Scientist: The target is the NifU C-terminal domain-containing protein from Burkholderiaceae: MSAQLDDFRRALTPTREGLEAAGFDFEVSEVEGRMKLKVIAGAGACEDCLVPKSLFRDMAVAEIREAGLPERDFDIVYPVDGRRS

The starting binder is a nanobody, numbered sequentially along its chain: QVQLVESGGGLVQAGGSLRLSCAASRRSFSFYNMAWFRQAPGKEREFVAKINAIGGTTTYGDSVKGRFTISRDKGKNTVYLQMDSLKPEDTAVYYCAALNVFLNSTDESLYAYWGQGTQVTVSS

This is the structural model for those sequences.
Amino acid sequence: MSAQLDDFRRALTPTREGLEAAGFDFEVSEVEGRMKLKVIAGAGACEDCLVPKSLFRDMAVAEIREAGLPERDFDIVYPVDGRRS
Amino acid sequence: QVQLVESGGGLVQAGGSLRLSCAASRRSFSFYNMAWFRQAPGKEREFVAKINAIGGTTTYGDSVKGRFTISRDKGKNTVYLQMDSLKPEDTAVYYCAALNVFLNSTDESLYAYWGQGTQVTVSS
């Protein structure tokens, strides 16, 4: 069964809604066969509210499985990954 | 469309016990961090207890620690709040709430889903 990127975006809607409530944007893209889950800080974002990436990965995998989609490797990007803190 | 439904509230004497239940309508809530909040008349809503989806780690508000126990039955898709040694100060409407699985907070503004509340009244 082949899955489309939009199917993964739809499956991760609960994650998107929660991150938006915390002041983040959430982007799902595919780069060289790997799915990229990018968390982007908006104004007033609660960066201390984010869980460790390993936990983020486990939760994302669970949402994907509940949607009946195949397991994928994820690259998870947090706002601080591109900044010196 | 109601996604979280609390039950088990009522009137109880000080020193007594109650168990609140929160039934979730979606199986995906088993992956959410779940919490109880409460609001007494004329007061701000306050955090009571949280149970994380991963690891089952629990967190309690200072005023209830040692007396209340949050637990989860993923098979029934239900979260419980066991409330022991109840005091008149515990009188409030108790709300079940769900926090997105990727966030870790007791800040009520981050909780995406809320039940309607169940009244708990503790008489002296």

What is the site like?

Colleague: It is mostly helical, spanning Pro14 to Ala22 and Leu55 to Glu66, with Phe24 on a strand and Leu50 and Val51 in a loop. All structures and outcomes here are computed predictions, untested by experiment.

Scientist: Each round builds on the best design so far, the reference. What does arginine 26 to tyrosine do in the binder's CDR1?

Colleague: It is predicted to be tolerated, with essentially no change. Neither version docks convincingly, so the start remains the reference.

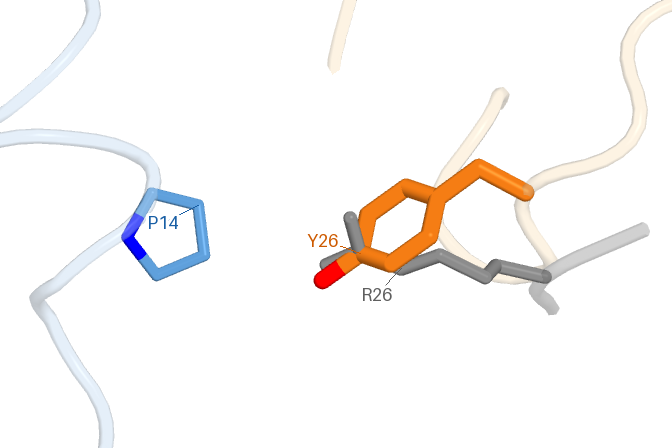
Arginine 26 to tyrosine near target Pro14, with the old side chain gray, the new one orange and target residues blue. Throughout, dashed lines are the polar contacts of just the one model drawn; the discussion ignores those that don't recur across predictions.

Scientist: And asparagine 100 to glycine, in CDR3?

Colleague: That is computed to be unfavorable. There is still no reliable pose to explain why, and the mutation is dropped.

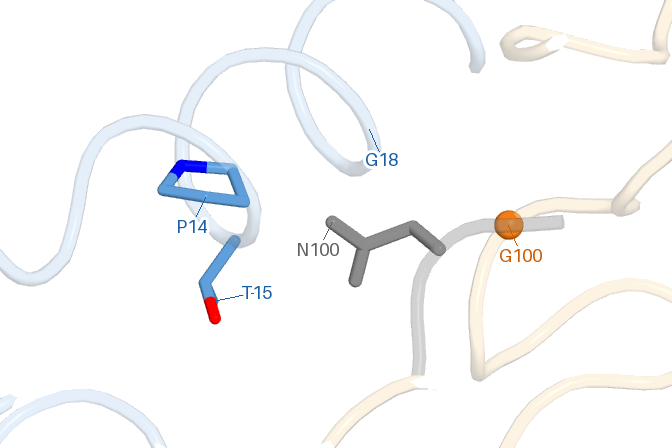
Asparagine 100 to glycine, with target Pro14, Thr15 and Gly18.

Scientist: What about asparagine 104 to aspartate, also in CDR3?

Colleague: Predicted affinity increases, making this the reference. A defined pose appears, with Asp104 resting against target Val51 and forming a main-chain hydrogen bond with target Cys49. Asparagine has the same backbone, so that bond alone doesn't explain the preference.

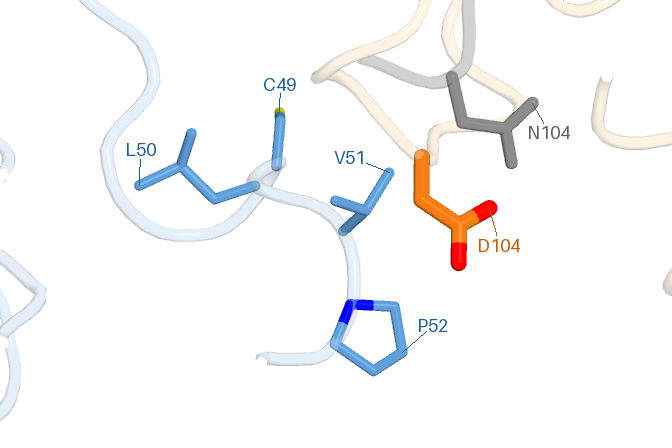
Asparagine 104 to aspartate, with target Cys49, Leu50, Val51 and Pro52.

Scientist: Suppose we now change asparagine 100 to aspartate.

Colleague: The calculation disfavors it, so the reference stands. Asn100 hydrogen-bonds to the backbone of target Gly18 and touches Ala22, whereas the variant has no dependable pose. Aspartate lacks the amide's hydrogen-bond donor, which may matter in this arrangement.

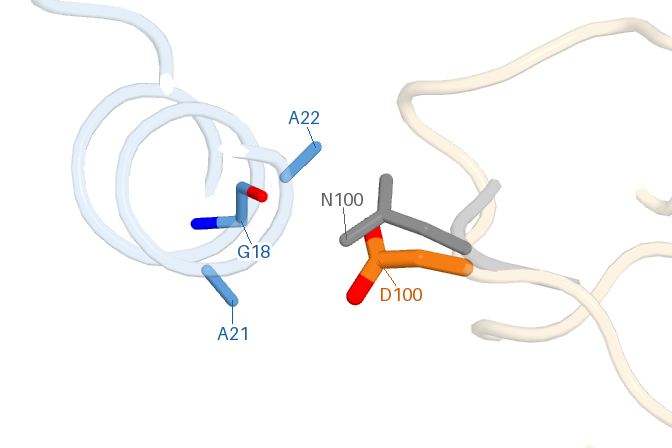
Asparagine 100 to aspartate, overlaid on the earlier pose, with target Gly18, Ala21 and Ala22.

Scientist: What if asparagine 100 to aspartate comes with alanine 53 to glycine and glycine 55 to aspartate, both in CDR2?

Colleague: Together they are predicted to improve binding greatly, and all three enter the reference. Position 53 makes no lasting contact either way, Asp55 grazes target Leu55, and Asp100 only brushes target Gly18.

The larger changes lie elsewhere. Binder Arg27 gains contact with target Pro14 and a salt bridge to Glu63, and binder Phe31 meets target Ala62. Binder Leu103, Ser105 and Leu110 lose their packing against target Ala22, Cys49 and Cys46, respectively. Since Asp100 alone was unfavorable, one or both CDR2 mutations presumably help the binder settle differently.

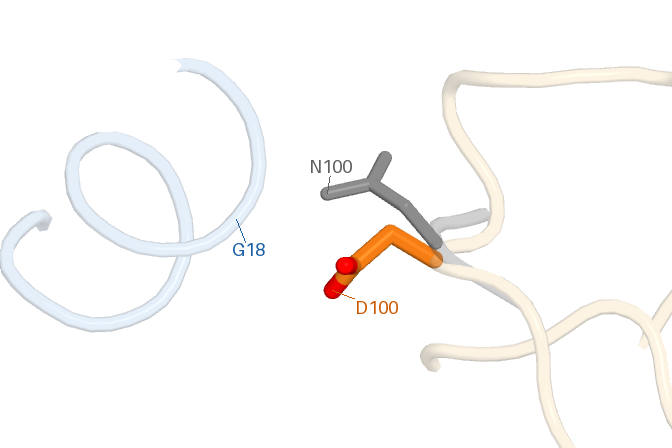
Asparagine 100 to aspartate beside target Gly18, with the old binder overlaid on the new pose.

Scientist: How does phenylalanine 31 to tyrosine fare in CDR1?

Colleague: It is predicted to be very damaging, and is discarded. Phe31 lies against target Ala62, Glu63 and Glu66. Tyrosine hydrogen-bonds to Glu66 and touches Met59 and Glu63, but leaves Ala62. The new bond apparently cannot repay the loss of the ring's original seat.

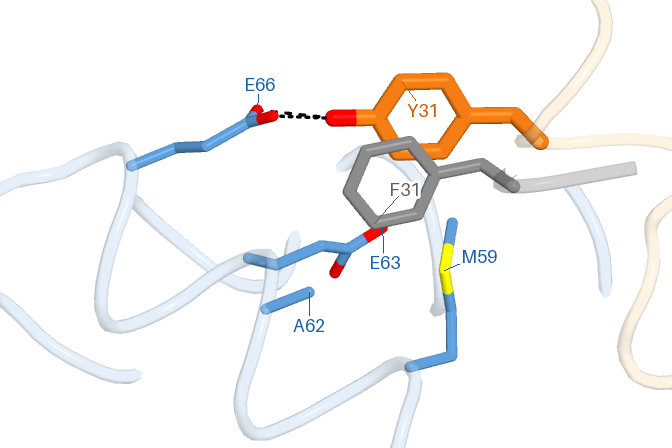
Phenylalanine 31 to tyrosine, with target Met59, Ala62, Glu63 and Glu66.

Scientist: And reverting aspartate 100 to asparagine?

Colleague: Predicted affinity decreases sharply, so Asp100 stays. Its light contact with target Gly18 hardly explains why the pose becomes uncertain without it. Still, this isolates its contribution: aspartate is disfavored with the original CDR2 and strongly preferred with the altered one.

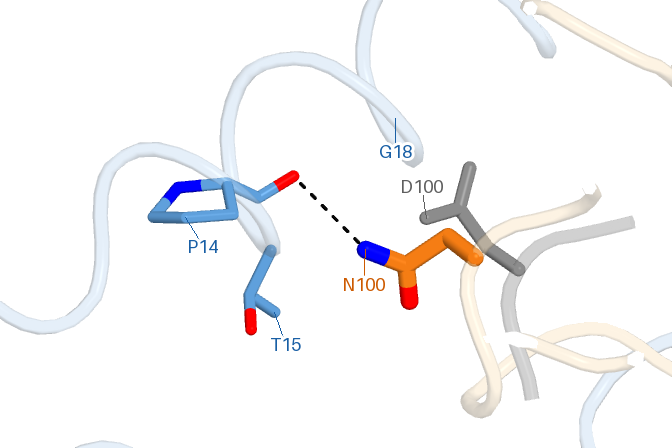
Aspartate 100 to asparagine, with target Pro14, Thr15 and Gly18.

Scientist: Take phenylalanine 31 to leucine, isoleucine 54 to glutamine and leucine 103 to tryptophan together, one in each CDR.

Colleague: The combination is computed to be highly unfavorable, and none is kept. No trustworthy pose remains. Besides Phe31's contacts, it disturbs Ile54 against target Leu55, Asp58 and Met59, and Leu103 against target Cys49 and Leu50. Losing a ring, adding polarity or adding bulk could each spoil these largely hydrophobic contacts, so blame cannot be assigned.

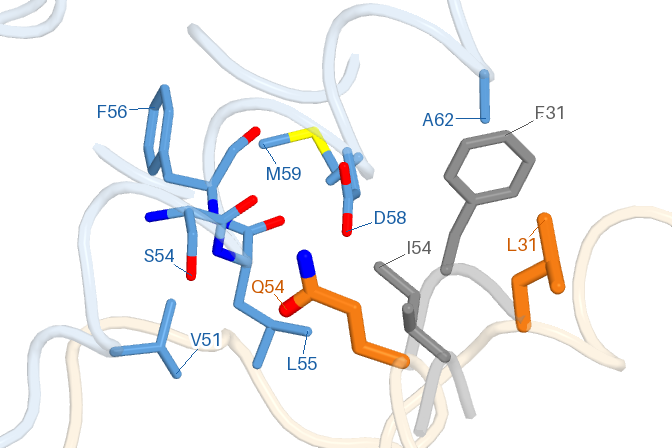
Phenylalanine 31 to leucine and isoleucine 54 to glutamine, overlaid on the earlier pose, with target residues including Leu55, Asp58, Met59 and Ala62.

Scientist: Within CDR3, what about aspartate 100 to phenylalanine, phenylalanine 102 to tyrosine and leucine 110 to phenylalanine?

Colleague: This set is predicted to impair binding severely, leaving the reference unchanged. Phe100 covers target Pro14, Thr15 and Gly18, and Phe110 meets target Cys46 and Cys49. Tyr102 hydrogen-bonds to target Thr15, Glu63 and the Ala60 backbone, but gives up Gly18 and Leu19.

The pose also shifts: binder Arg27 loses both its partners, and Phe31 loses target Glu66. The new contacts seem to come at the expense of established ones, though no single mutation can be blamed.

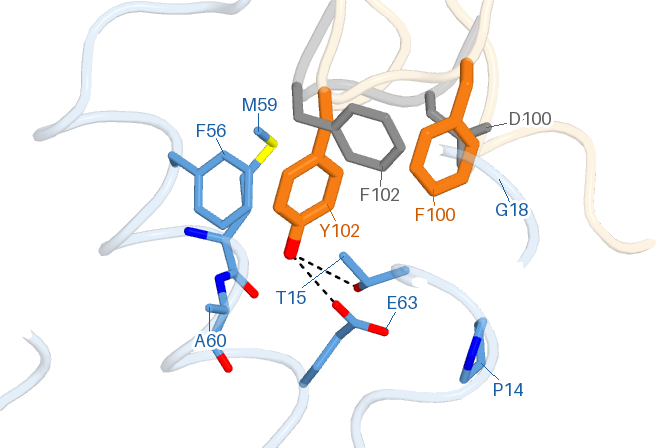
Phenylalanine 102 to tyrosine and aspartate 100 to phenylalanine, with target residues including Pro14, Thr15, Gly18, Ala60 and Glu63.

Scientist: What happens with phenylalanine 102 to valine?

Colleague: The calculation strongly disfavors it, and Phe102 is retained. The ring nestles among target Thr15, Gly18, Leu19, Phe56 and Met59, while its backbone hydrogen-bonds to that of Val51. Valine keeps all this except Gly18, but probably fills the space poorly. Binder Asp100 also ends up near target Glu63, a likely repulsion, and new contacts from binder Leu103 and Leu110 don't compensate.

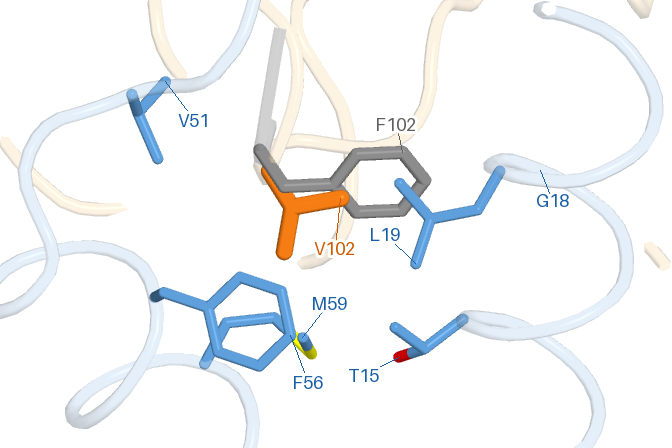
Phenylalanine 102 to valine, with target Thr15, Gly18, Leu19, Val51, Phe56 and Met59.

Scientist: And serine 105 to phenylalanine, further along CDR3?

Colleague: Predicted affinity decreases, so serine stays. Ser105 only skims target Cys49, while phenylalanine presses against it. The extra contact brings no benefit, and the cause of the loss is unclear.

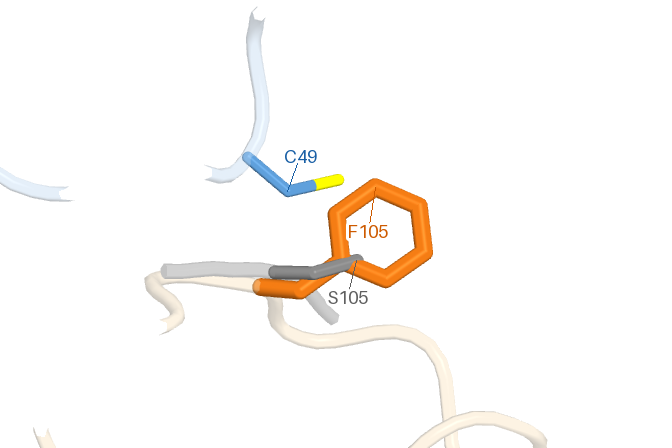
Serine 105 to phenylalanine, beside target Cys49.

Scientist: What does phenylalanine 102 to tyrosine do by itself?

Colleague: It is computed to be strongly unfavorable even alone, and is not adopted. Tyrosine keeps the backbone bond to target Val51 and adds a hydrogen bond to Thr15, but again loses Gly18 and Leu19. Together with valine, that suggests a pocket suited to a full ring without a polar tip.

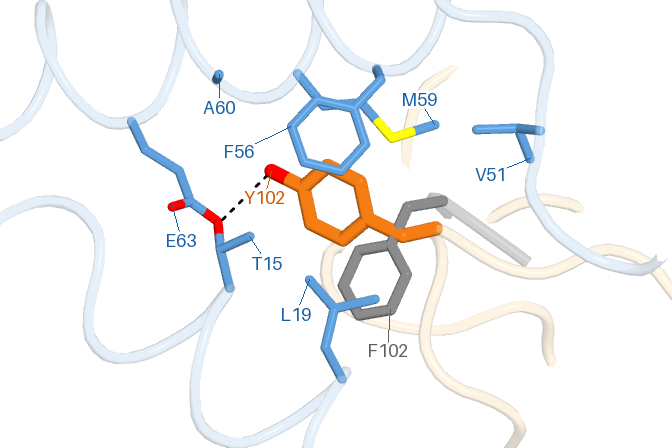
Phenylalanine 102 to tyrosine, with target residues including Thr15, Leu19, Val51, Phe56 and Met59.

Scientist: How about serine 105 to lysine?

Colleague: That is predicted to impair binding, so the reference holds. Lysine leans on target Cys49 more than serine does, without gaining a salt bridge. With both an aromatic and a charged replacement disfavored, this position may simply suit a small residue.

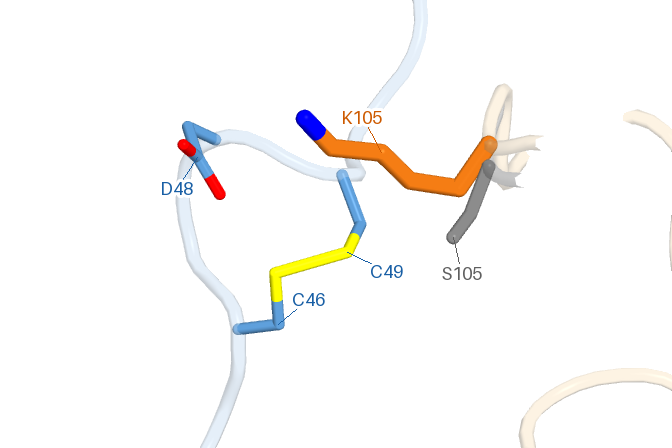
Serine 105 to lysine, with target Cys46, Asp48 and Cys49.

Scientist: And alanine 112 to arginine, toward the end of CDR3?

Colleague: It is predicted to be advantageous and joins the reference. Alanine has no consistent target contact, while arginine just reaches target Gly18 and Ala21. Its positive charge may suit the acidic target, but no salt bridge is predicted, and such light contacts explain little.

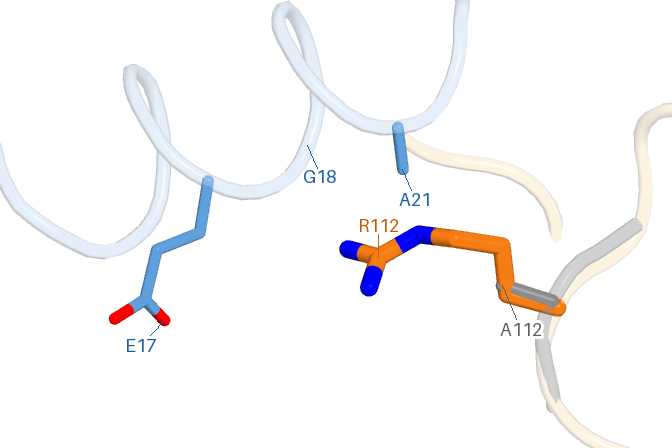
Alanine 112 to arginine, with target Glu17, Gly18 and Ala21.

Scientist: What comes of arginine 27 to aspartate in CDR1?

Colleague: The calculation disfavors it, and Arg27 remains. Arginine lies against target Pro14 and pairs with Glu63. Aspartate, shorter and negatively charged, holds neither contact, which plausibly accounts for the decline.

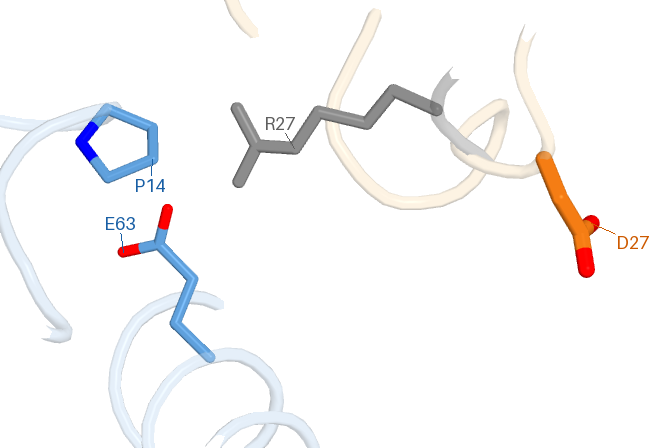
Arginine 27 to aspartate, with target Pro14 and Glu63.

Scientist: And phenylalanine 31 to lysine?

Colleague: Predicted affinity decreases steeply, so it is rejected. Lysine forms a salt bridge with target Glu66, but the ring's packing is gone, and binder Arg27 loses target Pro14 and Glu63. As with tyrosine, a polar bond to Glu66 seems a poor exchange for the phenyl ring's fit.

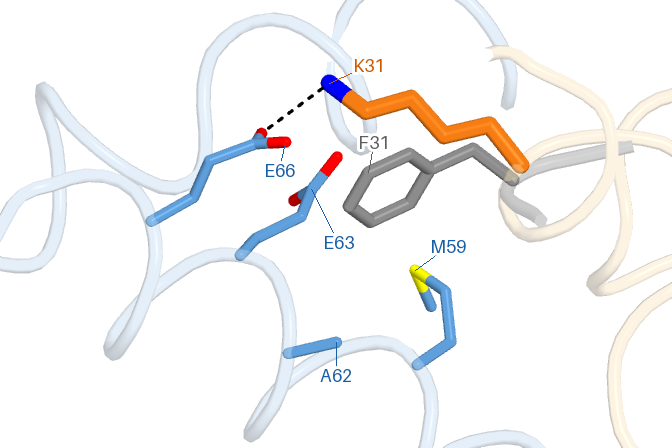
Phenylalanine 31 to lysine, with target Met59, Ala62, Glu63 and Glu66.

Scientist: Which design is best overall?

Colleague: The one carrying Gly53, Asp55, Asp100, Asp104 and Arg112. It has a confidently modelled interface and is predicted to bind far better than the start: QVQLVESGGGLVQAGGSLRLSCAASRRSFSFYNMAWFRQAPGKEREFVAKINGIDGTTTYGDSVKGRFTISRDKGKNTVYLQMDSLKPEDTAVYYCAALDVFLDSTDESLYRYWGQGTQVTVSS

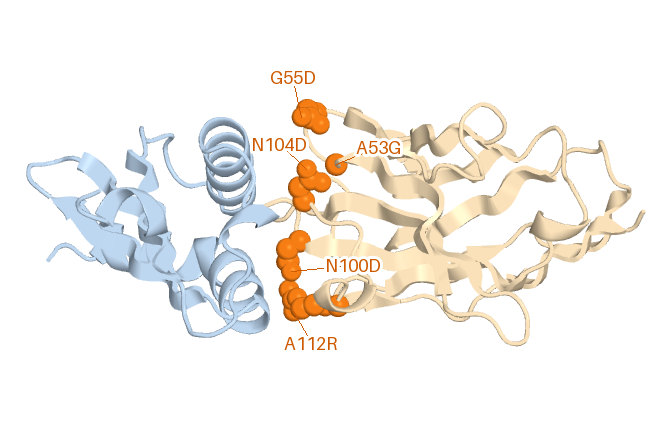
The final complex, with the target pale blue, the binder pale orange and side chains differing from the start as orange spheres.

Scientist: So what does this target want from a binder?

Colleague: The predictions favor a hydrophobic core with two phenylalanines: binder Phe102 among target Thr15, Gly18, Leu19, Phe56 and Met59, and binder Phe31 against target Ala62, Glu63 and Glu66. Binder Ile54 and Val101 add nonpolar contact at target Met59, and Leu103 at Cys49, though none was varied alone. The backbones of binder residues 102 and 104 hydrogen-bond to target Val51 and Cys49.

Around that core, they favor binder Arg27 paired with target Glu63, arginine at 112, aspartate at 104, and aspartate at 100 provided CDR2 is altered too. They argue against a hydroxyl on either phenylalanine, lysine at 31, valine at 102, aspartate at 27 and large side chains at 105. An added hydrogen bond or salt bridge is not predicted to make up for disturbing the rings' packing.